# Mutating a minibinder against a Vibrio DUF2787 protein

The target is a DUF2787 domain-containing protein from Vibrio.

Target sequence: MITLSIISPNSPLSFDAQWLHRLCSSLDKLTTAPFRRHSKNLCLRFTLSQTQAVDITLCQQGNDNWRIERIDHWHKLNTNQPAILHLFDFKKRLFQSLDTPRYSMNLMQHEPTLKASFELWQSTFLQTKIIDAQLRLLP

Starting binder sequence: PSPEMIELTKKFAKQLIDLVKAGDKQGLADLRKKIKDAGISASAIKRDSDKYAVKNKTKLSWDHLKVVYIFLGDLRNS

The predicted pose of the binder on its target:
């Protein structure tokens, strides 16, 4: 039996098991196994408020195993200039928060605050009431 | 950085988190001035404030985090 799973990217940033479980549950509720079998990439959008959302991009690894590629936390969505509160791009190894510039993979190993920032982001997300969750179609 | 500067940075980082949670706008303005006067970088404050929040399992809302990040951005641009 093939079981839906979401796996962490190959990255020094540690993923919380409860967070991964919630993401997997959301993917299961928002899609069907036939749809997932025929998809290479999926994006889930979690609406946190009138102005904030989190987009999580997943890449098919085969046999219904999905790797997290990217986390985009947007704020000010209802303006002409939405801004990134947090960006964790595991494919390109670019990391950003509202107060800092993007970092390359070389900077990640010299920036212990990235680990703390990601841990803080995950815990804050787990404490947040999700208003809506939807599948975003990718081009 | 000296041992004294390291401890001062940790002190200010803790105060940043505590003042944001308390909603103390005047305290934040005073803290910004103290950090600038001490010559401590926004990056050092960010490092220690995020570490403090995680270590102490501080419950922060997204609104709290936005205030923290705006504070840090203002430090970088001052």
């Amino acid at each position: 039996m093939i079981t839906l799973s979401i796996i962490s990217p190959n990255s020094p940033l540690s993923f919380d098991a409860q967070w991964l479980h919630r993401l997997c549950s959301s993917l299961d509720k928002l899609t069907t196994a036939p749809f997932r079998r025929h998809s290479k990439n999926l994006c889930l959008r979690f609406t946190l408020s009138q102005t904030q959302a989190v987009d999580i991009t997943l890449c098919q690894q085969g046999n219904d195993n999905w790797r997290i590629e990217r986390i985009d936390h947007w704020h000010k969505l209802n303006t002409n200039q939405p801004a990134i509160l947090h960006l964790f791009d595991f494919k390109k190894r670019l990391f950003q928060s509202l107060d800092t510039p993007r970092y390359s993979m070389n900077l990640m190993q010299h920036e212990p605050t990235l680990k703390a920032s990601f841990e803080l982001w995950q815990s804050t997300f787990l404490q947040t009431k999700i208003i809506d969750a939807q599948l975003r179609l990718l081009p | 950085p000296s041992p004294e500067m390291i401890e001062l940075t940790k002190k200010f980082a803790k105060q940043l988190i505590d003042l944001v949670k308390a909603g103390d706008k005047q305290g934040l303005a005073d803290l910004r001035k103290k950090i600038k006067d001490a010559g401590i970088s926004a990056s050092a404050i960010k490092r220690d404030s995020d570490k403090y929040a995680v270590k102490n399992k501080t419950k922060l809302s997204w609104d709290h985090l936005k205030v923290v990040y705006i504070f840090l951005g203002d430090l970088r641009n001052s």

Every structure described here, and every gain, loss or unchanged result, is a computational estimate rather than a measurement.

## 1. W62T

Does the W62T mutant enhance binding of the binder to the target?

Prediction: No, it greatly reduces binding, so the starting design remains the parent, the best design so far. W62, on binder helix 4, lies against target L48, Q52, H73, L85, W121, T124, F125 and T128, and hydrogen-bonds to T128. The mutant has no reliable modelled pose, but threonine is probably too small to fill this partly aromatic pocket.

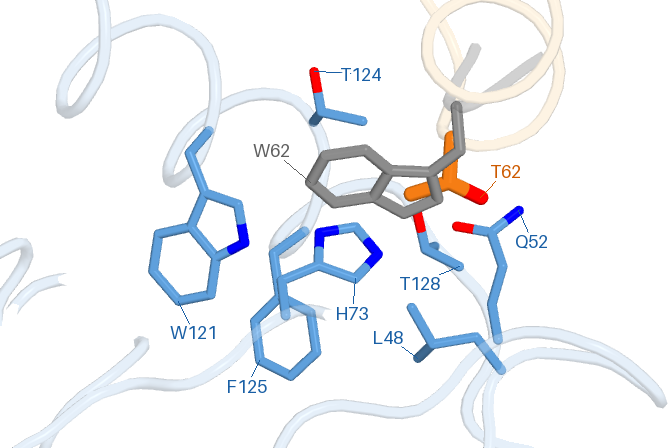
W62T is shown with the old side chain in gray, the new one in orange, and target residues including L48, W121 and F125 in blue. Only one of the repeated predictions is pictured each time, with dashes for its possible hydrogen bonds; the text follows the consensus of the predictions, so the two can differ.

## 2. R76W

Where does the R76W mutant stand relative to the parent in binding the target?

Prediction: Behind the parent. R76, on binder helix 4, forms a salt bridge with target D99 and a hydrogen bond to its backbone. The mutant cannot be placed with confidence. Tryptophan lacks the charge to pair with aspartate, and its rigid ring may also fit poorly.

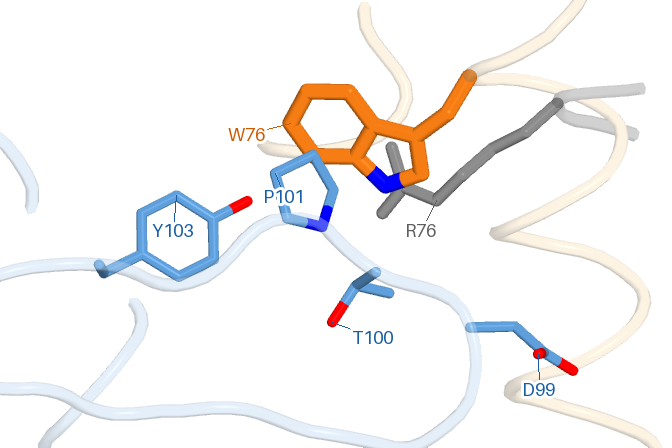
R76W is shown with target D99, T100, P101 and Y103.

## 3. L72Y

Does L72Y improve binding, or is it a liability?

Prediction: It is a liability, and leucine stays. L72, on binder helix 4, rests against the target loop at D99. How the tyrosine would sit is uncertain, though its longer, flat side chain may crowd that loop.

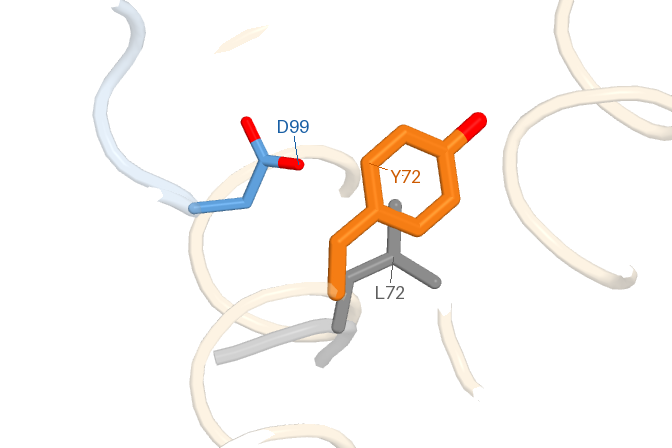
L72Y is shown with target D99.

## 4. K46L

Does K46L weaken binding?

Prediction: Yes, it does, and the parent is kept. K46, on binder helix 3, touches target D99 and T100 and makes a salt bridge with D99. No dependable pose emerges for the mutant, but leucine cannot supply that charge pair, which plausibly accounts for the loss.

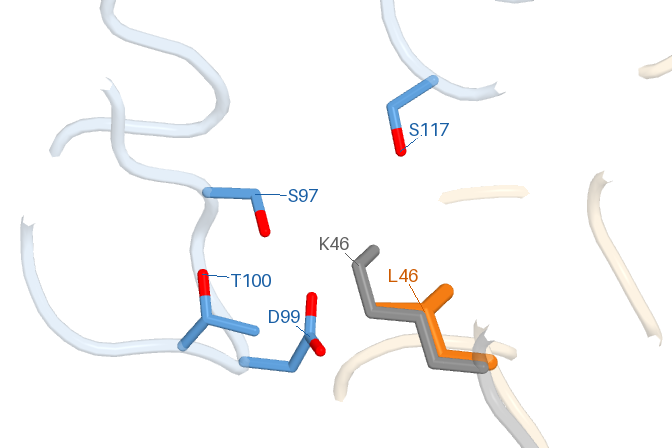
The K46L mutant is laid onto the parent's pose, with target S97, D99, T100 and S117.

## 5. Y69L

Is Y69L favourable or unfavourable for binding?

Prediction: Strongly favourable, and this mutant becomes the parent. Y69, on binder helix 4, contacts target L85, H86, L98 and D99, with a hydrogen bond to H86. Leucine keeps only the contacts with L85 and L98, suggesting that a compact nonpolar side chain suits this patch better than a large ring with a hydroxyl.

Elsewhere, binder D63 and the backbone of binder W62 gain hydrogen bonds to target Q52, while W62 loses its bond to target T128. The helix may therefore settle differently.

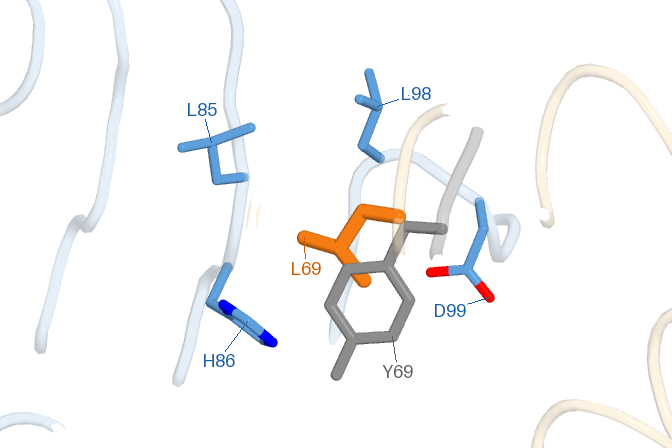
Y69L is shown with target L85, H86, L98 and D99.

## 6. G73R

Does the binder bind the target better with G73R?

Prediction: Yes, better, and G73R joins Y69L in the parent. G73, on binder helix 4, hardly reaches target D99, whereas arginine packs against it. Binder W62 also regains its hydrogen bond to target T128. A positive charge probably suits the acidic D99, although no salt bridge is modelled between them, and replacing glycine may steady the helix.

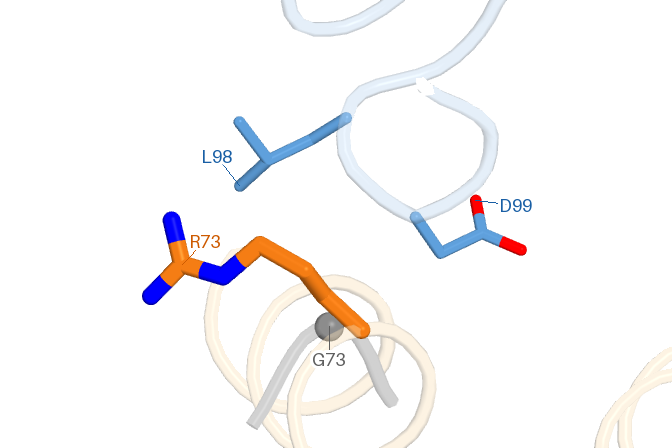
G73R is shown with target L98 and D99.

## 7. A53K

Does the A53K mutation enhance binding to the target?

Prediction: No, it sharply reduces binding and is dropped. A53, on binder helix 3, sits against L120 on a target helix. The mutant's placement is unresolved, but a long, charged lysine probably cannot fit where a methyl group meets a nonpolar surface.

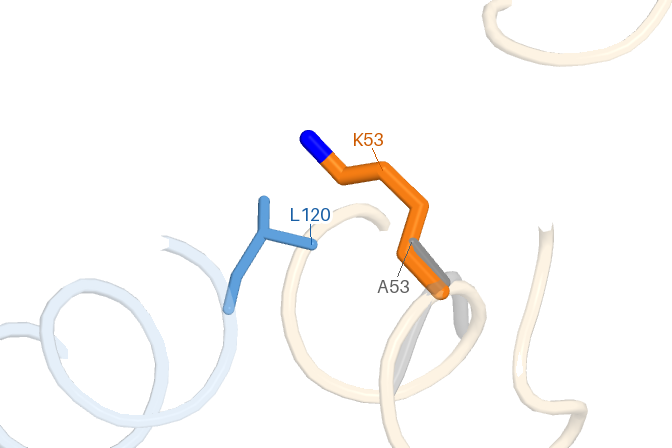
A53K is shown with target L120.

## 8. K46S

Where does K46S place the binder relative to its parent?

Prediction: Far behind, so lysine stays. In the current parent, binder K46 contacts target D99 and T113 and retains its salt bridge with D99. Serine, short and uncharged, makes no lasting contact with the target. Binder R76 picks up a salt bridge with D99, but this apparently does not make up for the lysine.

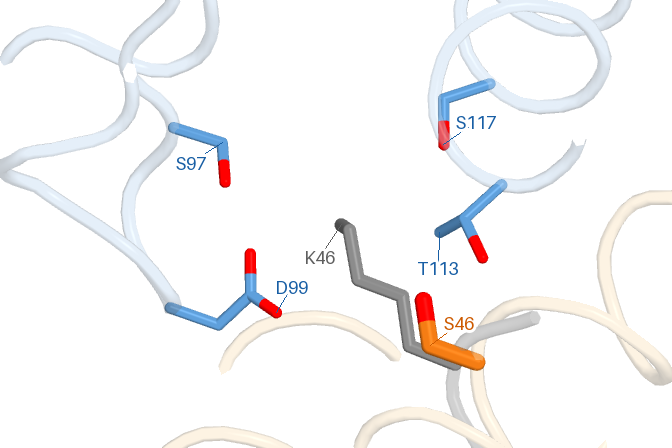
K46S is shown with target S97, D99, T113 and S117.

## 9. R76L

Is R76L an improvement for binding, or a liability?

Prediction: It is a serious liability and is not kept. In this parent, binder R76 only grazes target D99 and P101, and leucine does the same, so the contacts do not explain the drop. Since tryptophan also fares worse here, a positive charge near D99 may matter even without close packing.

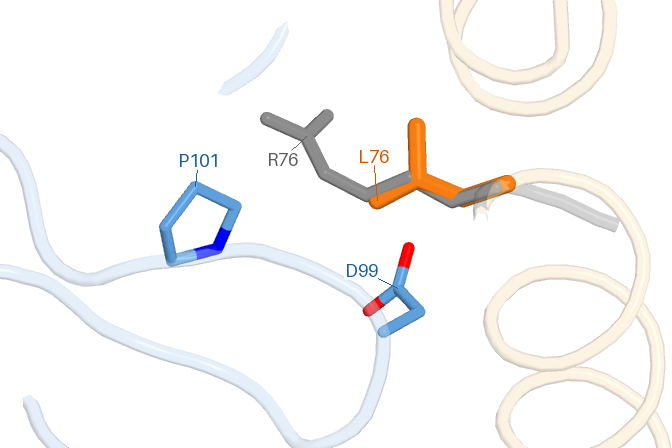
R76L is shown with target D99 and P101.

## 10. S61Q

Does S61Q weaken binding?

Prediction: Yes, it does, and serine is retained. S61, in the binder loop just before helix 4, has only marginal contact with target T124. The longer glutamine brushes T124 and T128 without forming a firm interaction. These contacts give no clear reason for the loss.

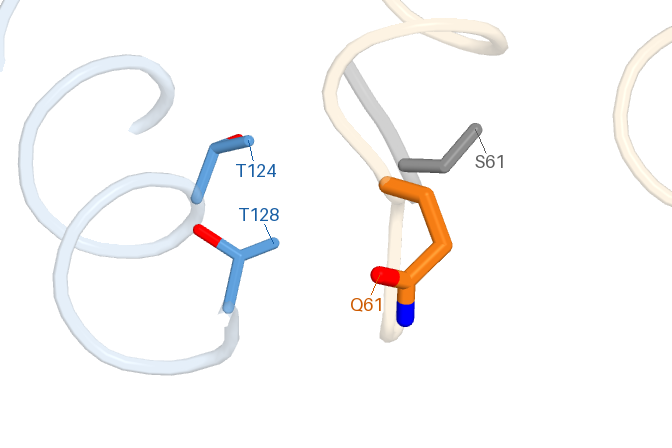
S61Q is shown with target T124 and T128.

## 11. W62F

Is the effect of W62F on binding favourable or unfavourable?

Prediction: Favourable, and the parent now carries W62F, Y69L and G73R. Like the parent's tryptophan, phenylalanine nestles among target L48, H73, W121, T124, F125 and T128, although it gives up the hydrogen bond to T128. That bond seems dispensable, and the smaller ring may fit more comfortably. Elsewhere, binder D50 gains packing against target S117, while binder K46 loses contact with target T113.

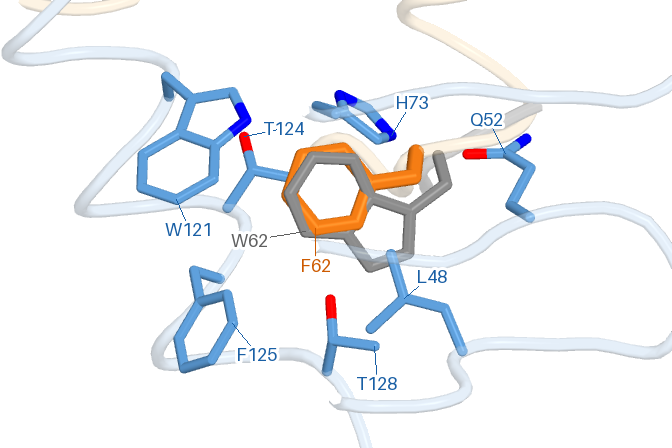
W62F is shown with target L48, Q52, H73, W121, T124, F125 and T128.

## 12. I70Q

Does the binder hold the target better with I70Q?

Prediction: No, about the same, so the parent is unchanged. I70, on binder helix 4, only skims target L98, as does glutamine. The position appears peripheral enough to accept either a nonpolar or a polar side chain.

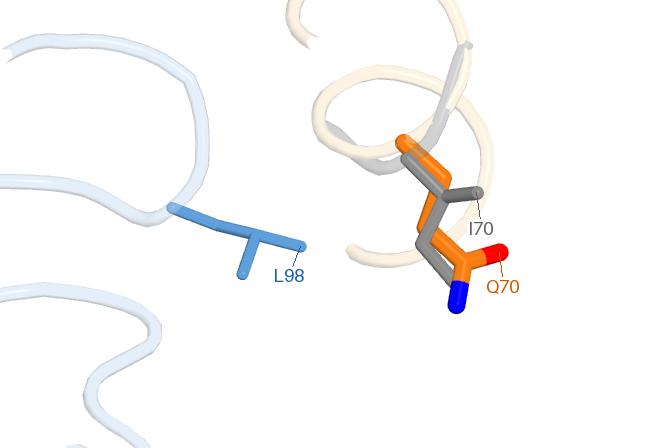
I70Q is shown with target L98.

## 13. L72P

Does the L72P mutant show enhanced binding?

Prediction: No, binding falls steeply, and the mutation is set aside. The parent's L72 leans on target D99, while the mutant yields no trustworthy pose. Proline lacks the backbone amide hydrogen used in helical bonding, so it probably distorts binder helix 4 where it meets the target loop.

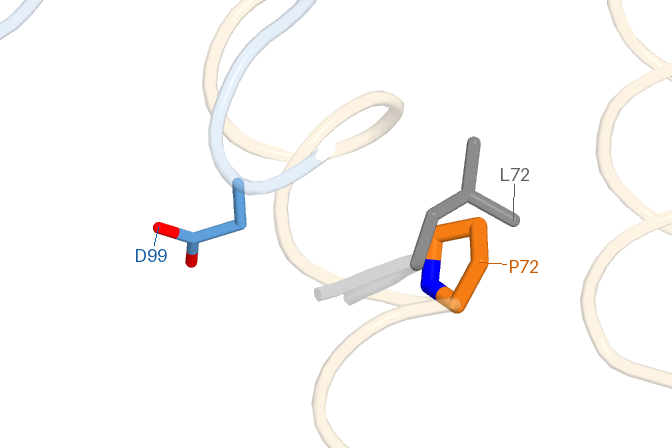
L72P is shown with target D99.

## 14. K51G

How does the K51G mutant compare with the parent in binding the target?

Prediction: Level with the parent, which is kept. K51, on binder helix 3, makes glancing contact with target P112 and A116, and glycine retains only a faint touch on A116. The lysine side chain seems to contribute little to the interface.

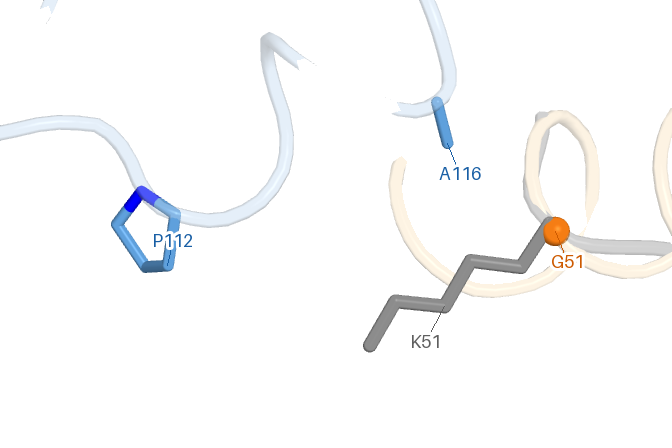
K51G is shown with target P112 and A116.

## 15. L65S

Does L65S help binding, or is it a liability?

Prediction: It is a liability and is not carried forward. L65, on binder helix 4, presses against L120 and T124 on the target helix. Serine loses both contacts and scarcely reaches target H86. The likely cost is the nonpolar packing that a small, polar side chain cannot provide.

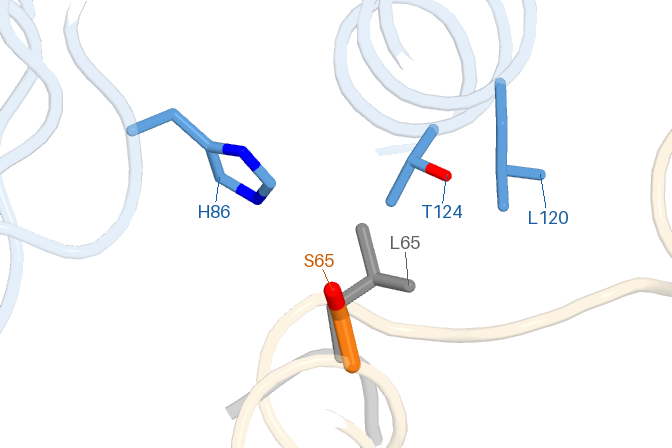
L65S is shown with target H86, L120 and T124.

## 16. K59R

Does K59R weaken binding?

Prediction: No, binding looks unaffected, and the parent keeps lysine. K59, in a binder loop, lies along target Q127, and arginine preserves that contact. Both side chains are long and positively charged, which probably makes them interchangeable here.

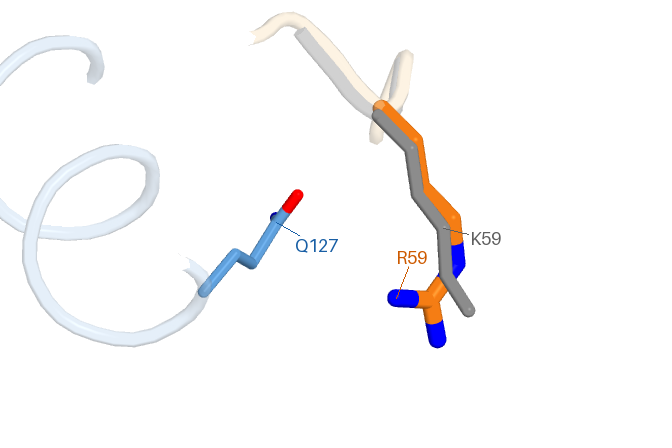
K59R is shown with target Q127.

## 17. F62N

Is F62N favourable or unfavourable for binding?

Prediction: Strongly unfavourable, so phenylalanine stays. Binder F62 packs among target L48, H73, W121, T124, F125 and T128, whereas asparagine offers only a hydrogen bond to T128. Together with the threonine mutant, this suggests that the pocket needs a bulky nonpolar group, for which a hydrogen bond is a poor substitute.

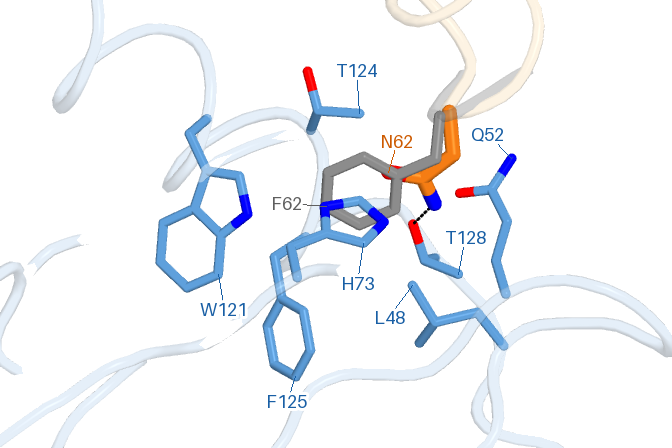
F62N is shown with target L48, Q52, H73, W121, T124, F125 and T128.

## Which design comes out best?

The best design carries W62F, Y69L and G73R. It is predicted to bind far better than the starting design, and its interface is modelled with confidence.

Final binder sequence: PSPEMIELTKKFAKQLIDLVKAGDKQGLADLRKKIKDAGISASAIKRDSDKYAVKNKTKLSFDHLKVVLIFLRDLRNS

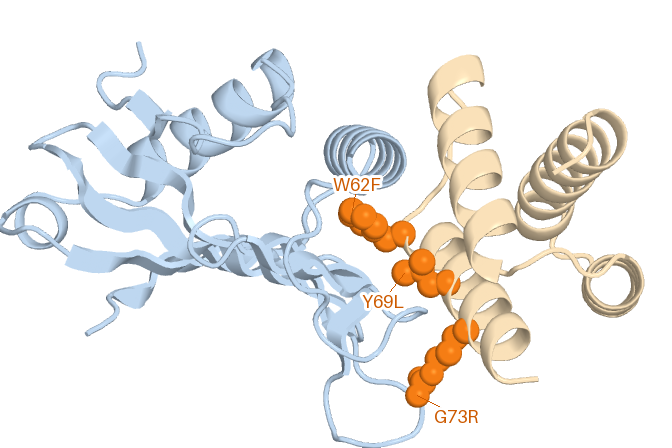
The whole final complex is shown with the target in pale blue, the binder in pale orange, and the side chains changed by W62F, Y69L and G73R as orange spheres.

## What does this target want from a binder?

The predictions favour a nonpolar face on binder helix 4, anchored by an aromatic ring at position 62 in the pocket around target L48, W121 and F125. Phenylalanine does better there than tryptophan, and small polar residues do far worse. Leucine is preferred to serine at binder position 65, against target L120 and T124, and to tyrosine at 69, against target L85 and L98. At both 62 and 69, the favoured side chain gives up a hydrogen bond, so fit appears to count for more than those bonds.

Around target D99, the predictions favour long, positively charged side chains. In the final model, binder K46 forms the salt bridge, R73 packs against target L98 and D99, and R76 hydrogen-bonds to the D99 backbone while touching target P101. Beside them, binder position 72 does better with leucine than with tyrosine or proline.

Along the target helix, binder A53 meets target L120 and probably needs to stay small. Binder D50 hydrogen-bonds to target S117, and binder V54 and L60 also rest on L120, though no mutant tests these positions. Binder positions 51, 59 and 70 tolerate the substitutions tried, while 61 prefers serine to glutamine for unclear reasons.

The changes to avoid, according to the predictions, are small polar residues at binder positions 62 and 65, loss of positive charge at 46 or 76, a long charged side chain at 53, and a bulky ring or proline at 72.